Reading a nanobody interface on a pentatricopeptide repeat protein

The surface covered by this nanobody (VHH) is a largely helical face of a Solanum pentatricopeptide repeat-containing protein, where aromatic and aliphatic side chains lie among polar ones. All structures and outcomes here come from computation, and none from experiment.

Target: MEKRISRKARTAYASLISLHTNLQNKDEVFRIWKEMKSIFRKVNDIEYSCIISSLLKQGEFGEAMNLYSEWEAVSVTKDTRIANLILAAYIKPK

Starting nanobody: QVQLVESGGGLVQAGGSLRLSCAASESTFRIYLMGWFRQAPGPEREFVATILWSSGITYYRNSVKGRFTISRDNAKNTVYLQMNNMKPEDTAVYYCAALAKSRYYPSNYKDYWGQGTQVTVSS

This is the structural model for those sequences.
């Protein structure tokens, strides 16, 4: 179970991912994600949603689908919001 | 590799109908969705319709709702697009697309595309 201090750290990482997404810095987004995974024992649906949304906004569809598959394998909630992110990106003009 | 084999394109009069089919190859082991895009003269392929493979839930471009119907046959890994009441603005190359895993890359979904089939609606 995550402690209160790690909740603040998760929010900080999510903010950094958002910042570098807006800067179109895909390499830094990947680095931040890898660091986040190494620090936290469990990555929650919110963090998966954040990174998947970032990758989709940057056109990294293959990597977003890889993370979707990772989330799908471990998720017990079956939250359709993450699937809806994939669909919304898929239907945009190509 | 996953291959998408399209059929059913051609020439049709305005108000007429066509049915497109697209089969995913036997190497396809899991399909997340299949669908159709089209490209008229211009820079972009625009979305037409998609079906989520497991649930059968469908999504349509607004301009084709009520005229086009997407369906699937899970046993044949095949998606269909029934196009009714066709209009000249439906003229385009129609591309079958899939987000799927193949048995050759079973851990990763990939975005696969057919070669396209011409649909022409004459006035």
């Amino acid at each position: 179970m995550e402690k209160r201090i790690s909740r603040k750290a998760r929010t900080a990482y999510a903010s950094l991912i958002s910042l570098h997404t807006n800067l179109q810095n895909k390499d830094e987004v990947f680095r931040i994600w890898k660091e986040m995974k190494s620090i936290f024992r469990k990555v929650n649906d919110i963090e998966y949603s954040c990174i998947i949304s970032s990758l989709l906004k940057q056109g990294e569809f293959g990597e977003a689908m890889n993370l979707y598959s990772e989330w799908e394998a471990v998720s017990v909630t079956k939250d359709t919001r993450i699937a809806n992110l994939i669909l919304a990106a898929y239907i945009k003009p190509k | 590799q996953v291959q998408l084999v399209e059929s059913g394109g051609g020439l049709v009069q305005a108000g007429g109908s066509l049915r497109l089919s697209c089969a995913a190859s036997e190497s396809t082991f899991r399909i997340y969705l299949m669908g159709w895009f089209r490209q008229a003269p211009g820079p972009e392929r625009e979305f037409v319709a998609t079906i989520l493979w497991s649930s059968g839930i469908t999504y349509y471009r607004n301009s084709v709702k009520g005229r086009f119907t997407i369906s699937r046959d899970n046993a044949k890994n095949t998606v269909y697009l029934q196009m009714n009441n066709m209009k000249p603005e439906d003229t385009a190359v129609y591309y079958c697309a899939a987000l799927a895993k193949s048995r050759y890359y079973p851990s990763n979904y990939k975005d696969y595309w057919g070669q396209g089939t011409q649909v022409t609606v004459s006035s």

Numbering runs sequentially along each chain and follows no antibody scheme. Each design alters the nanobody and is compared with the working design, the best so far.

Design 1. Tyr32His and Leu33Arg in CDR1 join Asn108Ser in CDR3. Tyr32 rests against target Tyr68 and Ile86 and hydrogen-bonds to the Ala83 backbone, Leu33 meets target Tyr90, and Asn108 grazes target Asn66. For binding, the combination is predicted to be detrimental. No reliable pose emerges; charge in a hydrophobic patch is one possible cause.

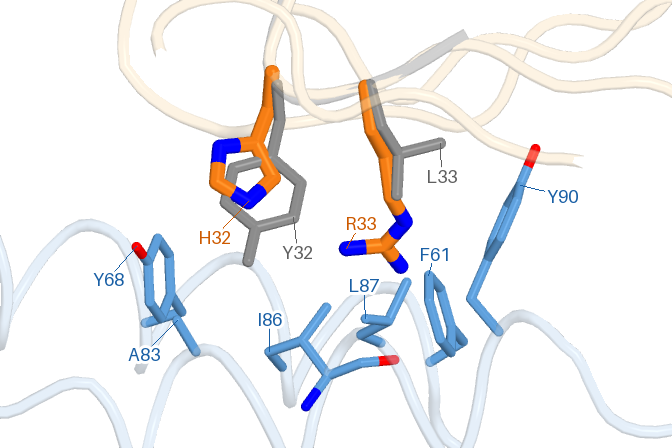
Leu33Arg and Tyr32His, overlaid on the earlier pose near target Tyr68, Ile86 and Tyr90, with old side chains gray, new ones orange and target residues blue. Only one of the repeated predictions is pictured each time, with dashes for its possible hydrogen bonds; the description keeps to bonds found in a majority of the models.

Design 2. Leu99Val shortens a CDR3 residue nestled against target Phe61, Met65 and Tyr90. The predicted outcome for target engagement is a loss. The nanobody cannot be placed confidently, perhaps because valine leaves a gap that no other side chain fills.

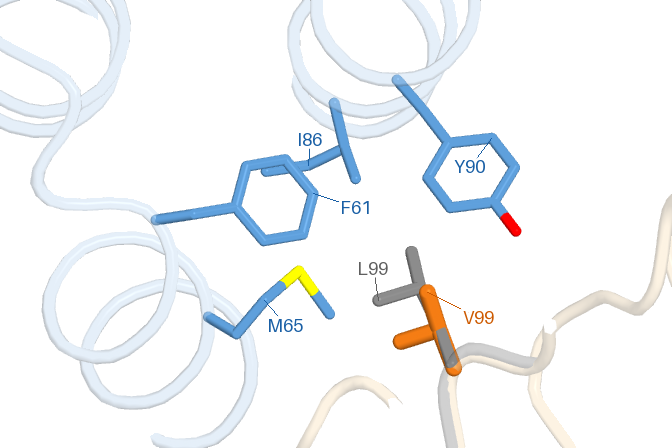
Leu99Val, overlaid on the earlier pose, with target Phe61, Met65 and Tyr90.

Design 3. Asp111Leu replaces a CDR3 carboxylate that skims target Tyr90. The predicted verdict is an equivalent binder. The pose shifts, bringing nanobody Leu111, Thr50 and Ala97 against Tyr90, while Phe37, Arg45 and Trp113 release target Lys94. Gains and losses may cancel.

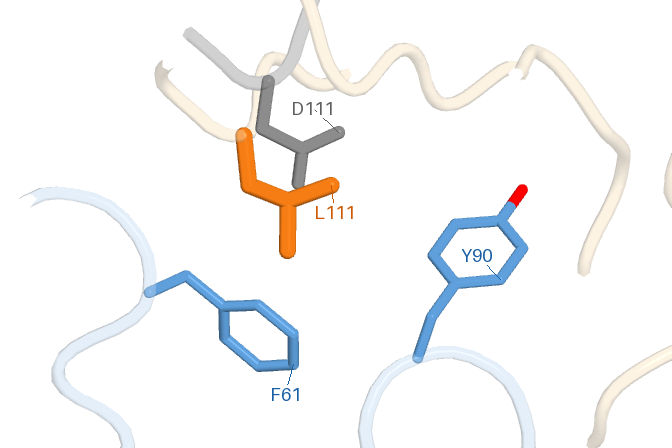
Asp111Leu with target Phe61 and Tyr90.

Design 4. Tyr32Trp, Thr50Ile and Tyr109Arg alter all three CDRs. Tyr32 touches target Tyr68, Ala83 and Ile86, Thr50 brushes target Leu87, Tyr90 and Ile91, and Tyr109 leans on target Met65. The model suggests that the set hinders recognition. It gives no dependable pose, and no single substitution can be blamed.

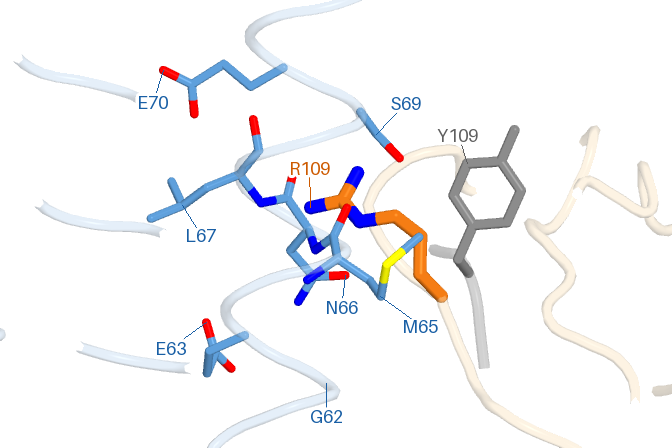
Tyr109Arg, overlaid on the earlier pose, with target Gly62, Met65 and Asn66.

Design 5. Leu33Lys, Ala98Val and Asp111Ile all border target Tyr90, which Leu33 contacts firmly and the other two lightly. For binding, they are predicted to be detrimental. Placement is uncertain. As in design 1, a positive charge at 33 may suit its hydrophobic neighbors poorly, though neither design isolates it.

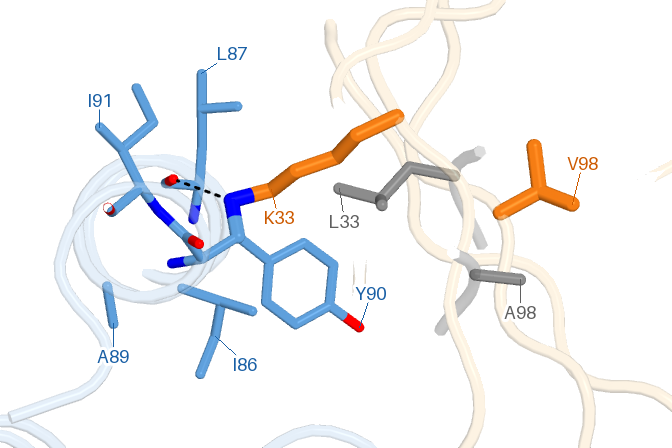
Leu33Lys and Ala98Val with target Leu87, Tyr90 and Ile91.

Design 6. Tyr32Arg, Leu52Pro and Tyr109Arg replace the tyrosines lying against target Tyr68 and Met65, respectively, and a CDR2 leucine grazing target Leu87. The computed outcome for engagement is a loss, with no trustworthy pose. The arginines may replace aromatic packing poorly, or proline may distort the loop.

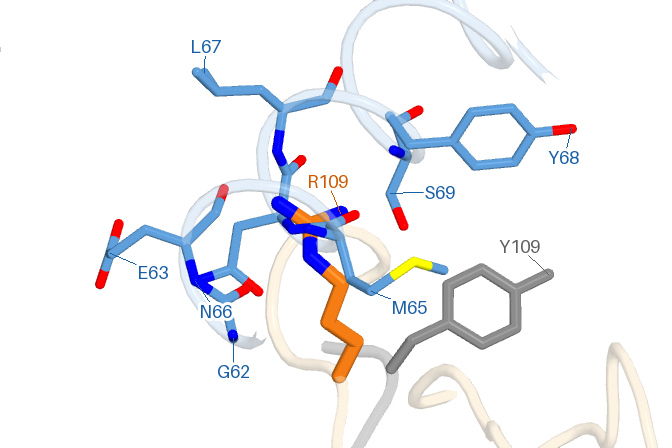
Tyr109Arg, overlaid on the earlier pose, with target Met65, Asn66 and Tyr68.

Design 7. Thr50Met lengthens a CDR2 residue in slight contact with target Leu87, Tyr90 and Ile91. The predicted verdict is an impaired binder. No convincing pose results. Methionine matches these neighbors chemically, so the difficulty may be lack of room.

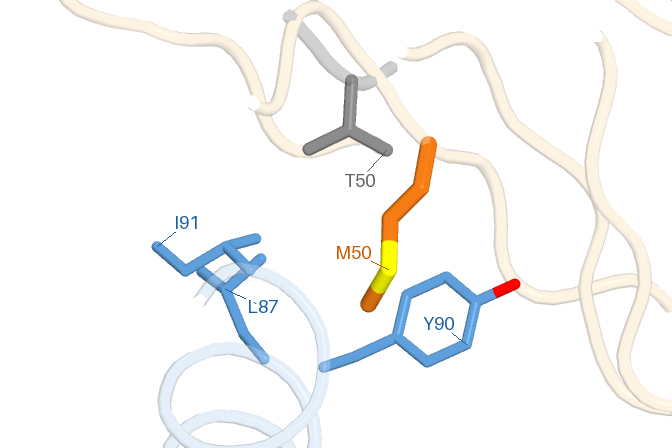
Thr50Met with target Leu87, Tyr90 and Ile91.

Design 8. Leu33Ile moves the branch point of the side chain facing target Tyr90. The model suggests that this enhances recognition, and it becomes the working design. Ile33 reaches both Leu87 and Tyr90 on the target. Nanobody Thr50 also settles against Tyr90, although Tyr32 leaves target Tyr68. Isoleucine apparently fits better while keeping the patch hydrophobic.

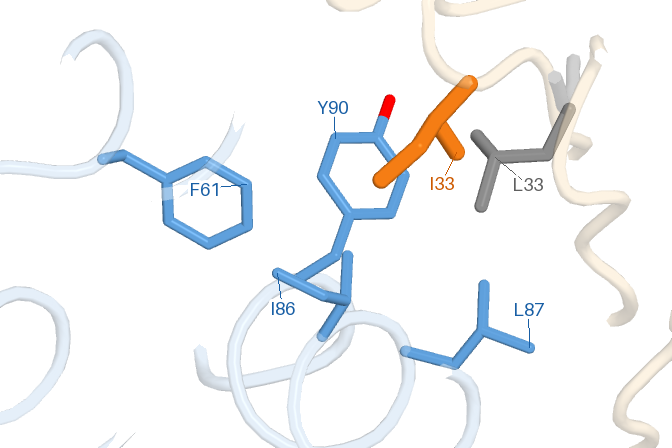
Leu33Ile with target Leu87 and Tyr90.

Design 9. Thr50Gly, Ile57Asn and Asp111Tyr replace residues that now contact target Tyr90, contact target Ala83 and form a salt bridge with target Lys94, respectively. For binding, the trio is predicted to be detrimental. The pose is unresolved. Losing nonpolar surface, the charge pair or both could be responsible.

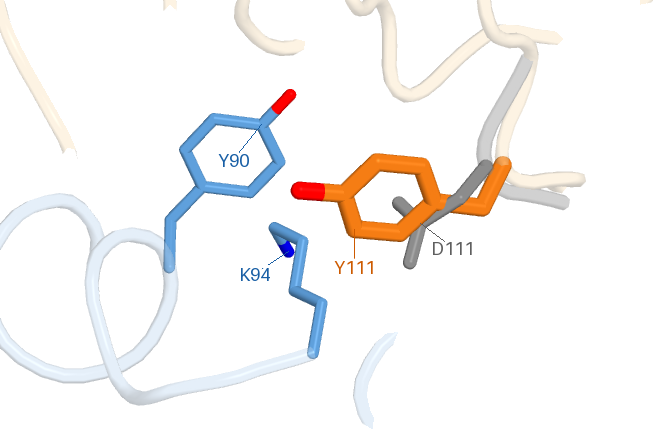
Asp111Tyr, overlaid on the earlier pose, with target Tyr90 and Lys94.

Design 10. Ala97Val enlarges a CDR3 residue on the fringe of target Tyr90. The predicted outcome for engagement is an improvement, and Val97 is carried forward. Valine itself still only grazes that ring. However, nanobody Asp111 now lies against Tyr90 and hydrogen-bonds to it, Tyr59 gains contact with target Leu87, and Phe37 leaves Tyr90. The benefit seems indirect, perhaps through support of the loop.

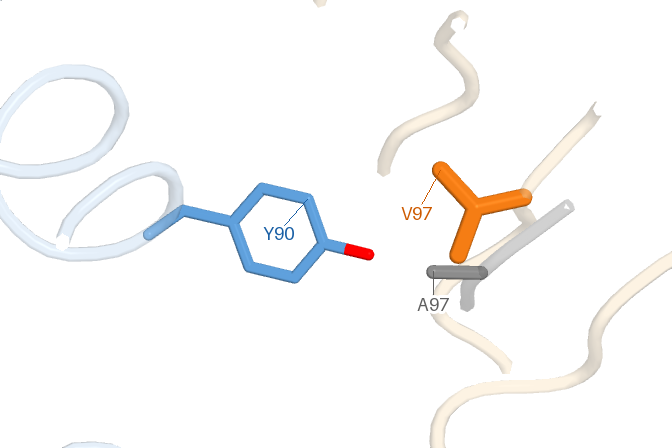
Ala97Val with target Tyr90.

Design 11. Tyr32Leu removes a CDR1 ring that now rests on target Met65. The predicted verdict is a severely impaired binder, with no credible pose. Hydrophobicity alone seems insufficient here; the particular shape of tyrosine may matter.

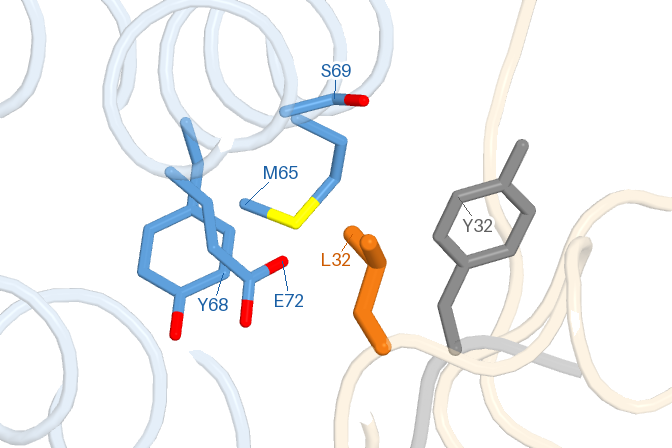
Tyr32Leu with target Met65, Tyr68 and Glu72.

Design 12. Asp111Ala trims the side chain that touches and hydrogen-bonds to target Tyr90. The model suggests that this greatly hinders recognition, and it finds no reliable pose. Alanine cannot make that bond and offers little surface. Leucine, tolerated in the earlier setting of design 3, could at least cover the ring.

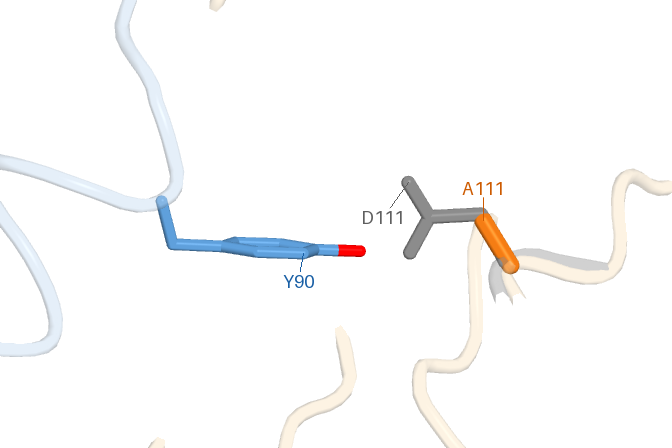
Asp111Ala, overlaid on the earlier pose, with target Tyr90.

Design 13. Thr28Asn, Ser55Arg and Tyr59Arg come together. Thr28 has no lasting target contact, Ser55 skims target Tyr68 and Glu72, and Tyr59 covers target Leu87, Ala88 and Ile91. For binding, the set is predicted to be beneficial, and all three enter the working design. Arg55 lies along target Trp71 and forms a salt bridge with Glu72. Arg59 keeps Leu87 and Ala88, while Asn28 remains unengaged. The new charge pair is a plausible contributor, but is not tested alone.

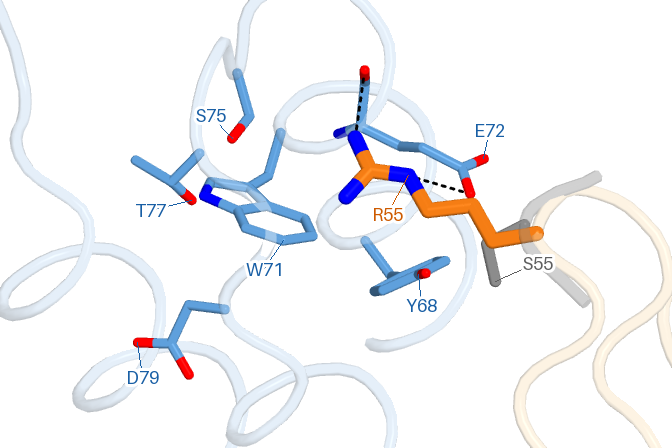
Ser55Arg with target Tyr68, Trp71 and Glu72.

Design 14. Arg55Ser, Leu99Gly and Tyr109Trp are combined. Arg55 holds target Trp71 and Glu72, Leu99 meets target Phe61, Met65 and Tyr90, and Tyr109 spans target Gly62, Met65 and Asn66, hydrogen-bonding to the last. The predicted outcome for engagement is essentially no change, so the working design stays. The salt bridge disappears, but Trp109 covers target Phe61, Gly62, Met65 and Tyr90, and the Gly99 backbone hydrogen-bonds to Tyr90. Tryptophan seems to take over the role of leucine, which may explain the contrast with design 2.

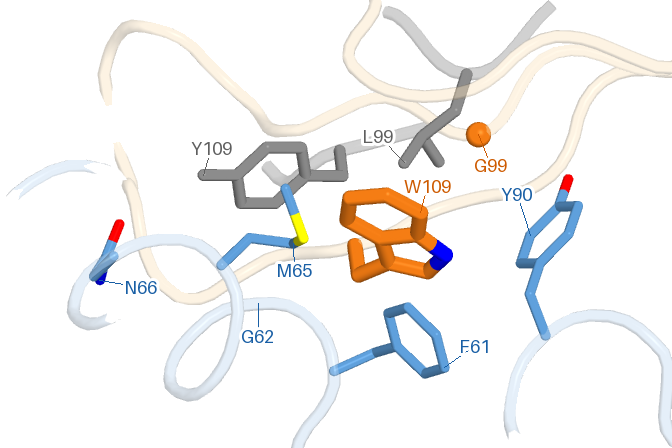
Tyr109Trp and Leu99Gly with target Phe61, Met65 and Tyr90.

Design 15. Tyr32Gly, Leu52Asn and Ala98Val change residues that rest on target Met65, lie among target Tyr68, Ala83 and Leu87, and brush target Tyr90, respectively. The predicted verdict is a severely impaired binder. The nanobody adopts a different pose, with Gly32 and Asn52 just reaching target Leu23 and Val98 making no steady contact. Removing two large side chains probably undermines the original site.

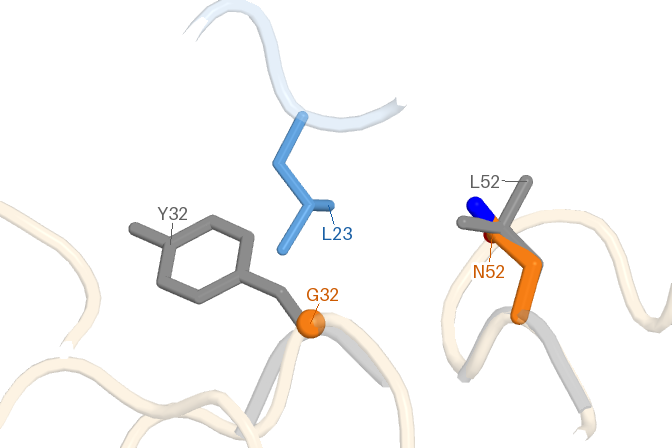
Leu52Asn and Tyr32Gly near target Leu23, with the old nanobody overlaid on the new pose.

Design 16. Arg55Leu, Val97Trp and Tyr109Thr alter the contacts with target Trp71 and Glu72, the edge of target Tyr90, and target Gly62, Met65 and Asn66, respectively. The model suggests that they greatly hinder recognition. In a shifted pose, Leu55 meets target Trp71 and Lys78, Trp97 meets target Tyr90 and Ile91, and Thr109 keeps only Met65. Nanobody Arg30 takes up the Glu72 salt bridge, but Ile33 and Thr50 lose Tyr90, and Ile57 loses target Ala83. The bulky tryptophan may displace the central packing.

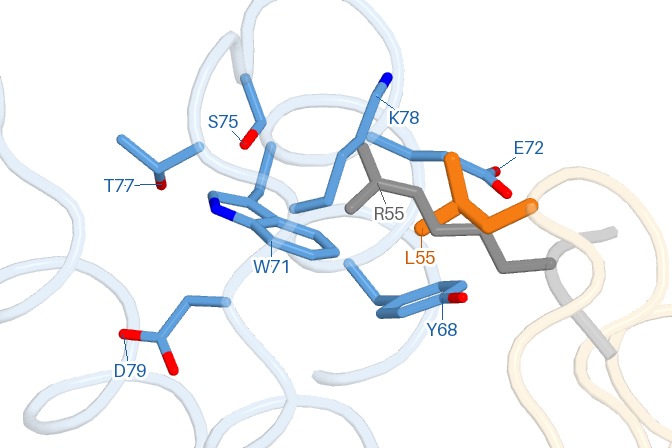
Arg55Leu with target Trp71, Glu72 and Lys78.

The best overall is design 13, carrying Thr28Asn, Leu33Ile, Ser55Arg, Tyr59Arg and Ala97Val. It is predicted to bind far better than the start, with moderate confidence in its interface.

Final nanobody: QVQLVESGGGLVQAGGSLRLSCAASESNFRIYIMGWFRQAPGPEREFVATILWSRGITRYRNSVKGRFTISRDNAKNTVYLQMNNMKPEDTAVYYCVALAKSRYYPSNYKDYWGQGTQVTVSS

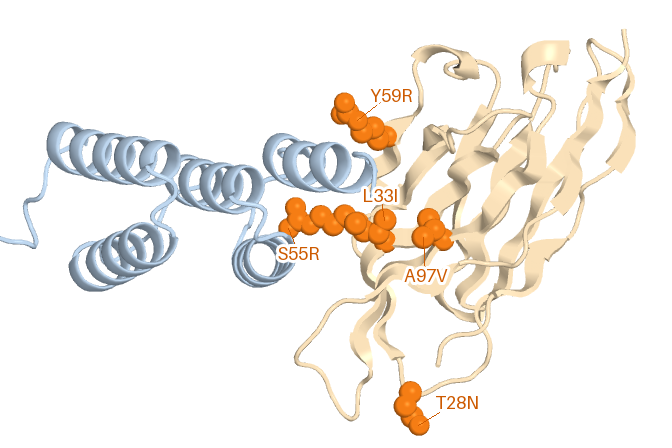
The final complex, with the target pale blue, the nanobody pale orange and side chains that differ from the start as orange spheres.

The predictions favor close hydrophobic packing around target Tyr90, Leu87 and Met65. On the nanobody, that means isoleucine at 33, compact threonine at 50, a supporting valine at 97 and tyrosine at 32, with aspartate at 111 hydrogen-bonding to Tyr90. Target Phe61 and Met65 want cover, from either Leu99 with Tyr109 or Gly99 with Trp109. Nanobody Leu52 and Ile57 provide nonpolar contact around target Ala83, and arginine at 55 suits target Trp71 and Glu72, though it appears dispensable alongside other changes.

The predictions disfavor leucine at 32, methionine at 50, valine at 99 and alanine at 111. Positive charge at 33 or 109 and tryptophan at 97 also look unpromising, but that evidence comes only from combined substitutions.